Substitutions in a nanobody directed against a Litoreibacter sulfotransferase family protein

The target was a sulfotransferase family protein from Litoreibacter: MRRAVQVTSKDHILKVMSLTRFHFVAGLPKSGARYFASLLAQNSRFCVSSDSPAHSVFCHLTEAWAQQDGPLSFVDASTRTALLRASMDAVHHGRAMDSVVFDNNPEWLPHMASLAELFPLSRFILLVRDPARIAAEMAQETGGAQTPAALMSDHGVIGKPVGCIQAALTSKAAERLLLIDYDRLLSDPERVMNAMYSFLGDVVFTHDFRALPPAAPRAQRMPMGLARRVAAIGDGTRRRIQKNDLPIWRRSSGSAATMLLPEAG

The starting nanobody, numbered sequentially along its chain, was: EVQLQESGGGLVQAGGSLRLSCAASGRTISAYGMGWFRQAPGKEREFVAEIGPFGSITYYADSVKGRFTISRDNAKNTVYLQMNSLKPEDTAVYYCAAKRSLFSLFAYWGQGTQVTVSS

Structure prediction before any mutation:
């Protein structure tokens, strides 16, 4: 009797430590994940990391296990899971026991289904934005070196993360995703943050929004043909994002959720 | 910072194969995403292939999928492009490129190597 009770106590403690304390922040490029992480960091109950080694450790371990005949290729599935969970705890070592961890890294996007299995209680907060605005900002930064079609392609800087988000929306992670429209965050930050707290089931915190950038910068004027191509490609990507953010809109579609819906078009 | 030098280009018959190499110096490539681009005369530079820093995530342009393979050898600080079933349309200057993350723009570029595929 006492042996079984002690074993049960140890198993419960390990499960609680591994399963309840990690959320992930990612998103499309130029969509405000850095500023969103800075808002989260205002809450003293939150531990927010934007440069943690967590993703690198995850990838090194998973790659080591994938090597045929490698020294770690025979590590069984339960041990692999335990090591991945322990590495997340170790990366965030030293925070208060009741703190909530947010790991901010766009490189998490390809791994959300796996992370949902590893951390069943984790949420994924994804910053999104009108792809046409992303493309315009990038075209200005590169002097037009990359075409809108290249940016929006499945291998492009915009299309690639869109594809990762679309894959996650059709996976078992889907009900754990919150998509935040960055332009909506900038125009009505208090309502967006309150909806985020509702999604997490956490106590609302009063944030200071003075550090947010002004409303989205207007793209420099583009040649007529380029502007038309960027807009046409952006429409298709916007429709995919809008269609696939239904889980957040359904949960938020009471009185407050309507304000979080991206505009059609 | 990181400096990239391509090699292995040349003249090859249609249907043939070539292997391009990209030797990096100044920094190890183990933290970098690596890619290949190409530019034919009178055309815009286009994406060919990309490999993530850990080797398991790859992307290919539709025009080369199934024919080209990108790989990396971090111990040799080198990235490769194996090009099989070459077509005259593959004729271009091929550039190696590097970036800091999977979703960022490529910031470091090589000087290029010419590949010519004859019919």
């Amino acid at each position: 009797m006492r042996r079984a009770v002690q074993v049960t106590s140890k198993d419960h403690i390990l499960k609680v430590m591994s399963l309840t304390r990690f959320h992930f922040v990612a998103g499309l490029p130029k969509s405000g994940a850095r500023y969103f992480a800075s808002l989260l960091a205002q809450n003293s109950r939150f531990c927010v990391s934007s440069d943690s080694p967590a993703h690198s450790v995850f990838c090194h371990l998973t790659e080591a296990w994938a090597q045929q005949d490698g020294p770690l290729s025979f590590v069984d599935a339960s041990t692999r899971t335990a090591l991945l969970r322990a590495s997340m705890d170790a990366v965030h070592h030293g925070r208060a026991m009741d703190s909530v961890v947010f790991d901010n890294n766009p490189e998490w996007l390809p791994h959300m289904a796996s992370l949902a299995e590893l951390f069943p209680l984790s949420r994924f907060i994804l910053l999104v934005r009108d792809p046409a605005r992303i493309a315009a900002e990038m075209a200005q930064e590169t002097g037009g070196a990359q075409t809108p079609a290249a940016l929006m392609s499945d291998h492009g800087v915009i299309g690639k993360p869109v594809g990762c988000i679309q894959a996650a929306l059709t996976s078992k992670a889907a009900e754990r995703l919150l998509l935040i429209d960055y332009d909506r965050l900038l125009s009505d930050p208090e309502r967006v943050m309150n909806a985020m707290y509702s999604f997490l089931g956490d106590v609302v915190f009063t944030h200071d929004f003075r550090a947010l950038p002004p409303a989205a910068p207007r793209a420099q004027r583009m040649p007529m043909g380029l502007a038309r191509r960027v807009a046409a490609i952006g429409d298709g990507t916007r429709r995919r994002i809008q269609k696939n953010d239904l889980p957040i809109w359904r949960r938020s579609s009471g009185s407050a959720a309507t304000m979080l819906l991206p505009e059609a078009g | 910072e990181v400096q990239l030098q391509e090699s292995g280009g040349g003249l090859v018959q249609a249907g043939g194969s070539l292997r391009l190499s990209c030797a990096a110096s100044g920094r190890t490539i183990s933290a970098y995403g690596m890619g290949w681009f190409r530019q034919a005369p009178g055309k815009e530079r286009e994406f060919v292939a990309e490999i993530g820093p850990f080797g398991s995530i790859t992307y290919y342009a539709d025009s080369v999928k199934g024919r080209f393979t990108i790989s990396r050898d971090n111990a040799k600080n080198t990235v490769y492009l194996q090009m099989n079933s070459l077509k005259p349309e593959d004729t271009a200057v091929y550039y190696c490129a590097a970036k800091r993350s999977l979703f960022s723009l490529f910031a470091y570029w090589g000087q290029g190597t010419q590949v010519t595929v004859s019919s």

All structures and binding effects described here, however plausible, were computed rather than measured.

1. All told, the G55T/S101W variant was predicted to bind the target more strongly than the starting design. In the binder's CDR3, Ser101 had only grazed target Glu107, whereas the broad tryptophan ring lay against it. In CDR2, Thr55 lightly touched target Glu63, where glycine had made no lasting contact. Binder Lys65 gained a salt bridge to target Asp154, and the backbone of binder Phe103 gained a hydrogen bond to Glu107, while binder Phe54 and Ser56 lost their contacts with Glu63. Neither substitution could be credited alone, and both were carried forward.

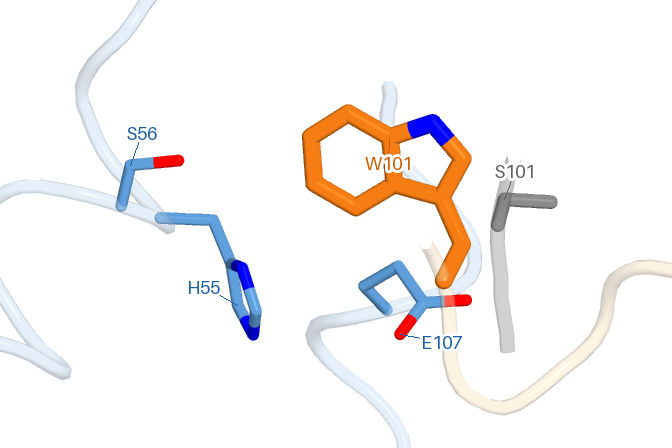
S101W is shown with target His55, Ser56 and Glu107, with the old side chain in gray, the new one in orange and target residues in blue. The close-ups each come from a single predicted structure, whose polar contacts are dashed; the text follows the consensus of the predictions, so the two can differ.

2. Variant L105Y behaved in the predictions as a severely compromised binder relative to the best design so far. Leu105, in CDR3, had rested against target Gln146 and Val157. With tyrosine there, the nanobody could not be placed reliably on the target. A large, rigid ring may have been hard to accommodate, although no new contacts were available to confirm this. Leucine was retained.

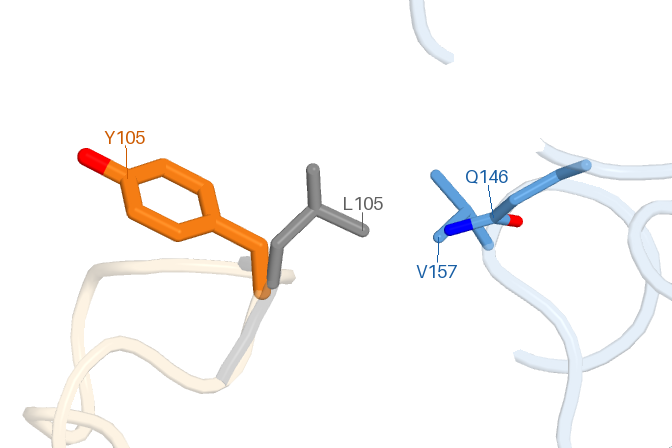
L105Y is overlaid on the earlier design's pose, beside target Gln146 and Val157.

3. Predicted binding with F54M/L105V worsened sharply. Met54 lay against target Cys59 and His60, as the binder's phenylalanine had, but the shorter Val105 scarcely reached target Gln146 and Val157. The salt bridge from binder Lys65 to target Asp154 also disappeared. A flexible methionine may have covered the helix bearing Cys59 and His60 less well than a flat ring, but the two substitutions could not be separated. Neither was kept.

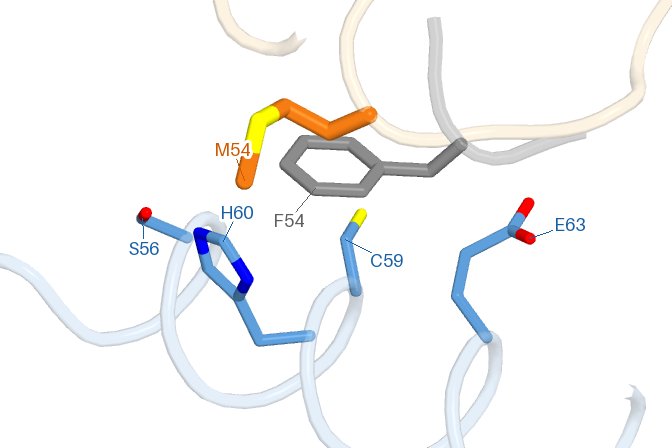
F54M is shown with target Ser56, Cys59, His60 and Glu63.

4. The F103L variant's modelled grip on the target was far looser than that of the best design so far. The ring of Phe103, in CDR3, had nestled among target Pro106, Glu107, Leu109, Pro110, Lys160, Pro161 and Cys164, a largely nonpolar site formed by helices. Leucine preserved the backbone hydrogen bond to Glu107 and still met Glu107, Leu109 and Lys160, but it lost the prolines and the cysteine. The binder's Lys65 salt bridge was lost too. Hydrophobicity alone was apparently insufficient, and the site seemed to need the reach and flat face of the ring. Phe103 stayed.

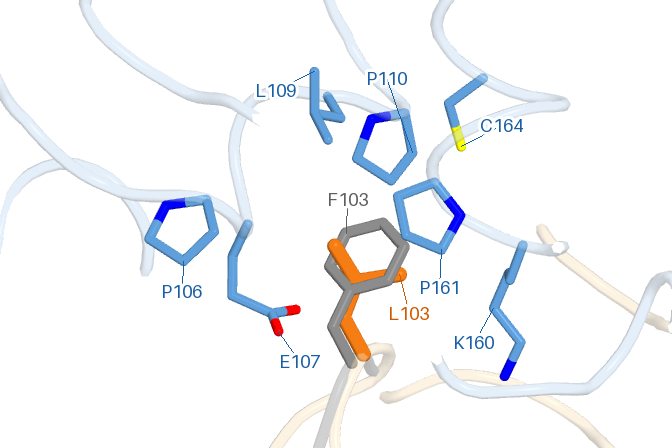
F103L is shown among target Pro106, Glu107, Leu109, Pro110, Lys160, Pro161 and Cys164.

5. The complex formed by the target and the binder bearing F103V was predicted to be much looser than with the best design so far. No dependable binding position emerged. Valine is shorter than leucine and branches next to the backbone, so it presumably left still more of the phenylalanine site empty. The substitution was discarded.

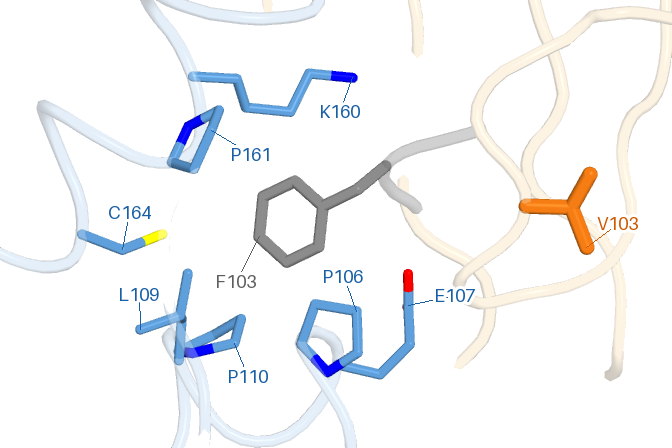
F103V is overlaid on the earlier design's pose, with target Pro106, Leu109, Pro110, Pro161 and Cys164 among the surrounding residues.

6. When introduced into this binder, T28S/W101S had essentially no effect on predicted binding. Position 28, in CDR1, made no persistent contact with the target as either threonine or serine. Ser101 remained against target Glu107 and formed a hydrogen bond to it, which may have offset the loss of the tryptophan's surface. A large side chain thus appeared dispensable at position 101. The best design so far kept Thr28 and Trp101.

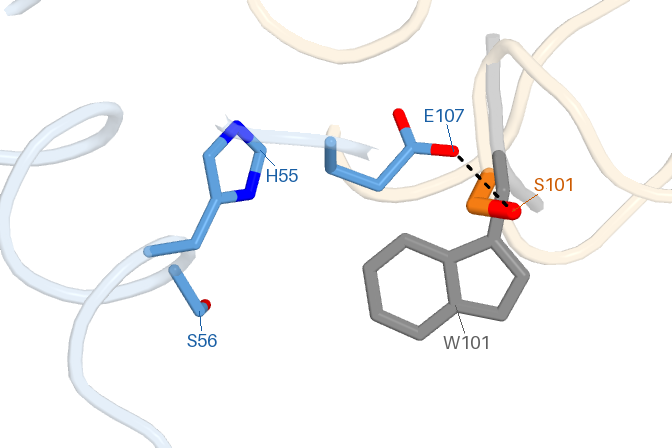
W101S is shown with target His55, Ser56 and Glu107.

7. All told, the F54Y/W101L/L105K variant was computed to bind the target more strongly than the best design so far. Tyr54 kept an aromatic ring against target Cys59 and His60, and Leu101 took over the tryptophan's contact with target Glu107. Lys105 gave up the leucine's contacts with target Gln146 and Val157 and made no lasting ones of its own, so those contacts were evidently not essential. Binder Leu102 newly settled against target Pro110, perhaps reflecting a better seating of CDR3. The contacts did not reveal which substitution was responsible, and all three were carried forward.

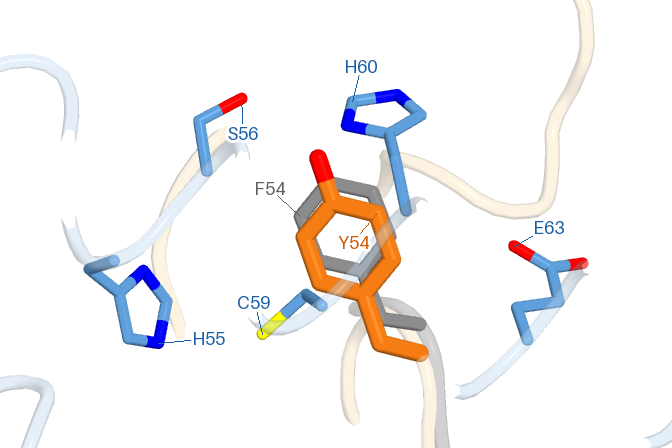
F54Y is shown with target His55, Ser56, Cys59, His60 and Glu63.

8. Variant L102K was predicted to behave as a badly compromised binder. Leu102, in CDR3, had made backbone hydrogen bonds to target Glu107 and Lys160 while its side chain leaned on target Pro110 and Lys160. The lysine variant yielded no trustworthy model of the complex. Although Glu107 offered an opposite charge nearby, the substitution probably replaced a snug nonpolar contact with a positive group uncomfortably close to Lys160. Leu102 was retained.

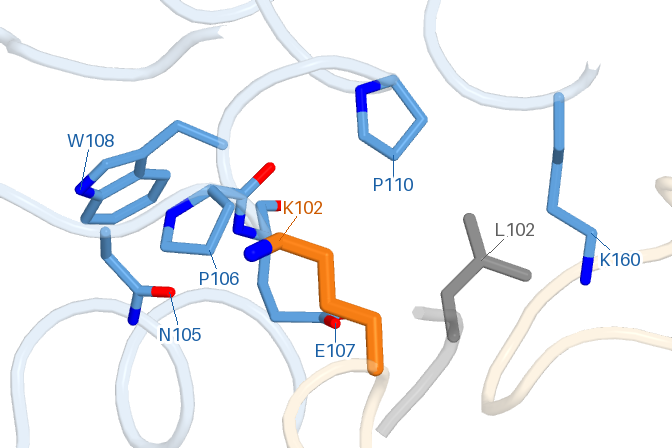
L102K is overlaid on the earlier design's pose, near target Glu107, Pro110 and Lys160.

9. Computed binding with Y54V/K99E/F103K worsened greatly, and the nanobody found no reliable position. Lys99, in CDR3, had sat near the like charge of target Lys160, so glutamate might in principle have relieved a repulsion. However, the variant also removed the ring that covered target Cys59 and His60 and put a charge in place of binder Phe103. The earlier results at position 103 suggested that this last change could have sufficed, leaving the effect of K99E unknown. None of the three was adopted.

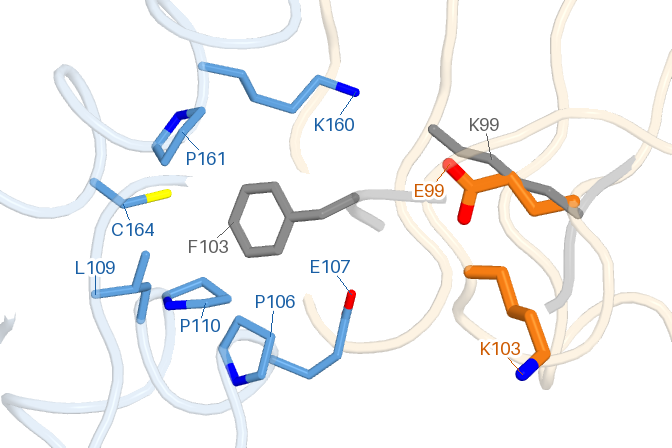
F103K and K99E are overlaid on the earlier design's pose, with target Glu107, Pro110 and Lys160 among the residues drawn.

10. The L101V/F103L variant's predicted grip on the target was much looser than before. Binder Leu101 had lain against target Glu107 and binder Phe103 had filled the adjoining site, but with both shortened no convincing complex was obtained. F103L had already been strongly unfavorable alone, so the result said little about valine at position 101. Both substitutions were dropped.

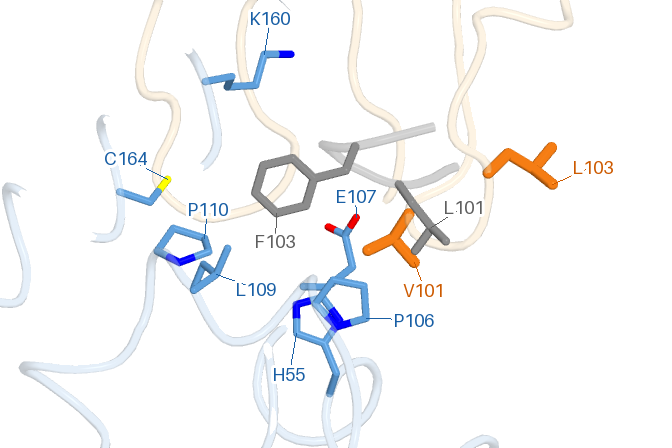
F103L and L101V are overlaid on the earlier design's pose, near target Pro106, Glu107, Leu109, Pro110 and Lys160.

11. The complex formed by the target and the binder bearing Y59Q/F103P was expected to be far looser than with the best design so far, and its geometry could not be established. Glutamine removed the CDR2 ring that had rested on target His155 and Lys160. Proline removed the Phe103 ring, and it also restricts the backbone and lacks the amide hydrogen that could bond to target Glu107. Either substitution could have contributed, and neither was kept.

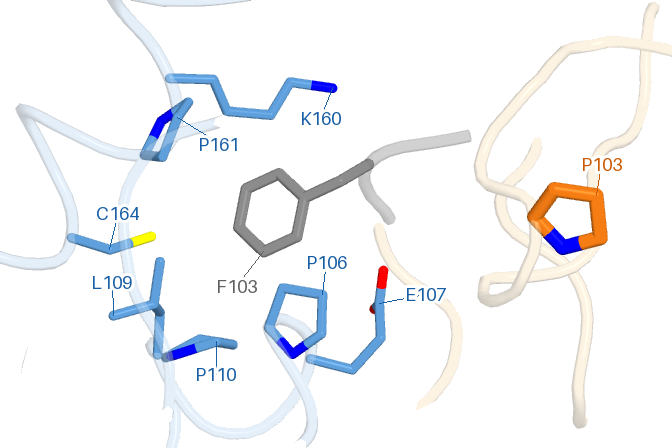
F103P is overlaid on the earlier design's pose, among target residues including Pro106, Glu107, Pro110 and Lys160.

12. When introduced into this binder, S30N/Y54R/Y59W impaired predicted binding, and the nanobody shifted on the target. Ser30, in CDR1, had been hydrogen-bonded to target Glu63, whereas Asn30 only brushed target His60. Arg54 lay along target Ser56, Cys59 and His60 and formed a salt bridge with Glu107. Trp59 kept the contact with target Lys160 but exchanged His155 for Pro110. Elsewhere in the binder, Phe37 reached His155 and Ser56 formed hydrogen bonds to Glu63. These gains apparently did not repay the loss of the Lys65 salt bridge, the contact of Leu101 with Glu107 and the backbone bond from Leu102 to Lys160. The variant was set aside.

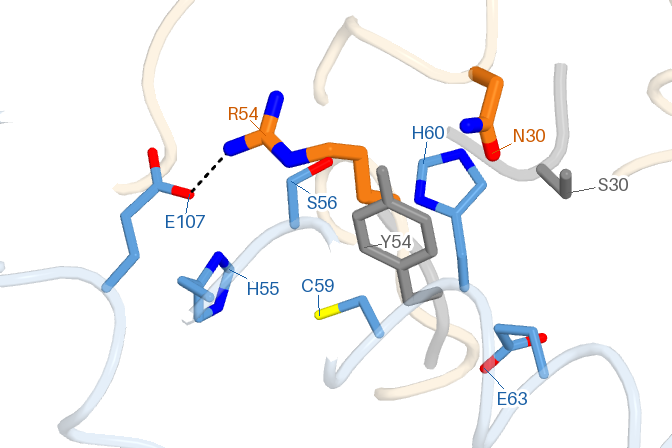
Y54R and S30N are shown with target His55, Ser56, Cys59, His60, Glu63 and Glu107.

13. All told, the Y54F variant was predicted to bind the target more strongly than the best design so far. The restored phenylalanine still covered target Cys59 and His60 and now also touched Glu63. Removing the hydroxyl may have let the ring sit closer to this helix. The result also suggested that the gain in variant 7 had come from its CDR3 substitutions. Phe54 was carried forward.

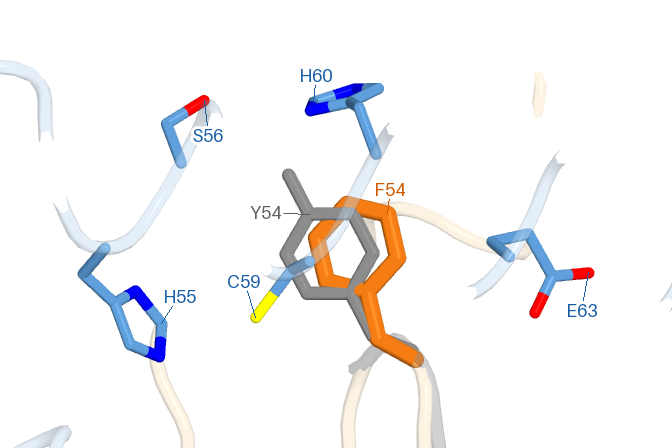
Y54F is shown with target His55, Ser56, Cys59, His60 and Glu63.

14. Variant Y59F/L102V behaved in the modelling as a greatly compromised binder. Phe59 met target His155 and Lys160 just as tyrosine had. Val102 kept both backbone hydrogen bonds and the contact with target Pro110, but its side chain no longer reached Lys160. That loss, or the missing tyrosine hydroxyl, may have mattered, but such modest changes in contact did not fully explain so large an effect. Tyr59 and Leu102 were retained.

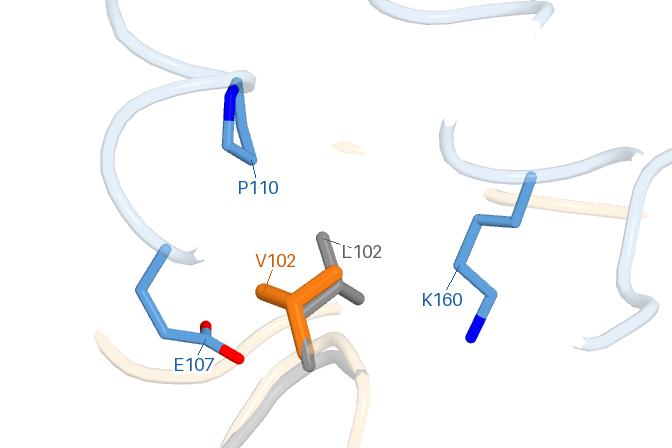
L102V is shown with target Glu107, Pro110 and Lys160.

15. Predicted binding with I57W worsened drastically. Ile57, in CDR2, had made only glancing contact with target Pro110, and the tryptophan variant could not be positioned with confidence. The bulky ring may have crowded the surface where binder Leu102 and Phe103 also met Pro110. Isoleucine was kept.

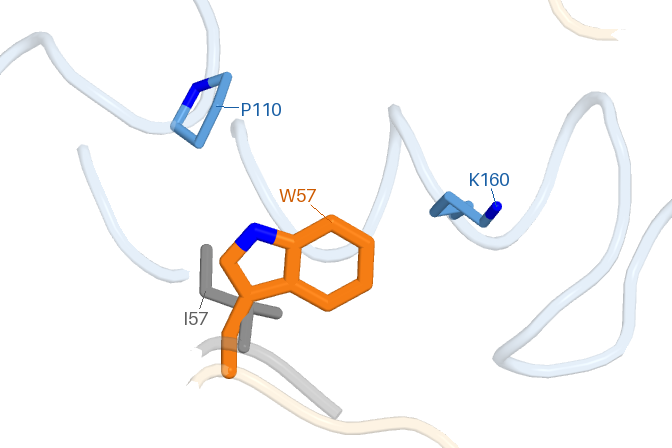
I57W is overlaid on the earlier design's pose, beside target Pro110 and Lys160.

The best design overall was variant 13, which differed from the start by G55T/S101L/L105K. It was predicted to bind far better than the starting nanobody, although its modelled interface carried only moderate confidence.

Its sequence was: EVQLQESGGGLVQAGGSLRLSCAASGRTISAYGMGWFRQAPGKEREFVAEIGPFTSITYYADSVKGRFTISRDNAKNTVYLQMNSLKPEDTAVYYCAAKRLLFSKFAYWGQGTQVTVSS

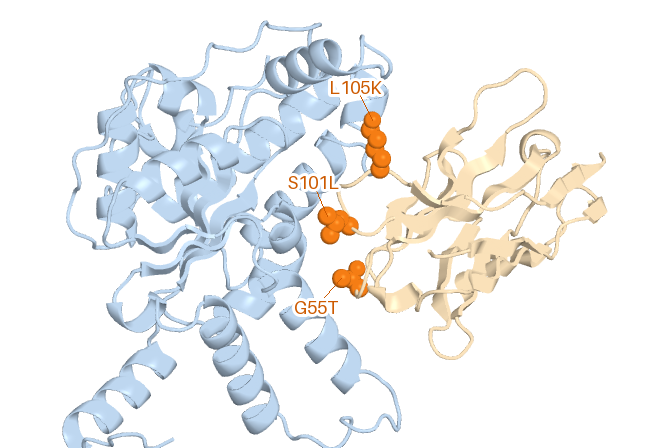
The whole final complex is shown with the target in pale blue, the binder in pale orange and the side chains that differ from the start as orange spheres.

For this target, the predictions favored above all a phenylalanine at binder position 103, filling the site lined by target Pro106, Leu109, Pro110, Pro161 and Cys164. Beside it they favored leucine at 102, resting on target Pro110 and Lys160, with the backbone of both binder residues bonded to target Glu107. In CDR2, phenylalanine was preferred to tyrosine at 54, against target Cys59, His60 and Glu63, and Tyr59 remained against target His155 and Lys160, though it was never varied alone. Salt bridges from binder Glu50 to target Lys160 and from binder Lys65 to target Asp154 supported this core, as did contacts of binder Phe47 with His155 and of binder Ser30 and Asn74 with Glu63. Binder position 101 accepted serine, tryptophan or leucine, and position 105 needed no target contact. The predictions argued against smaller or nonaromatic side chains at 103, a positive charge at 102, tryptophan at 57 and tyrosine at 105.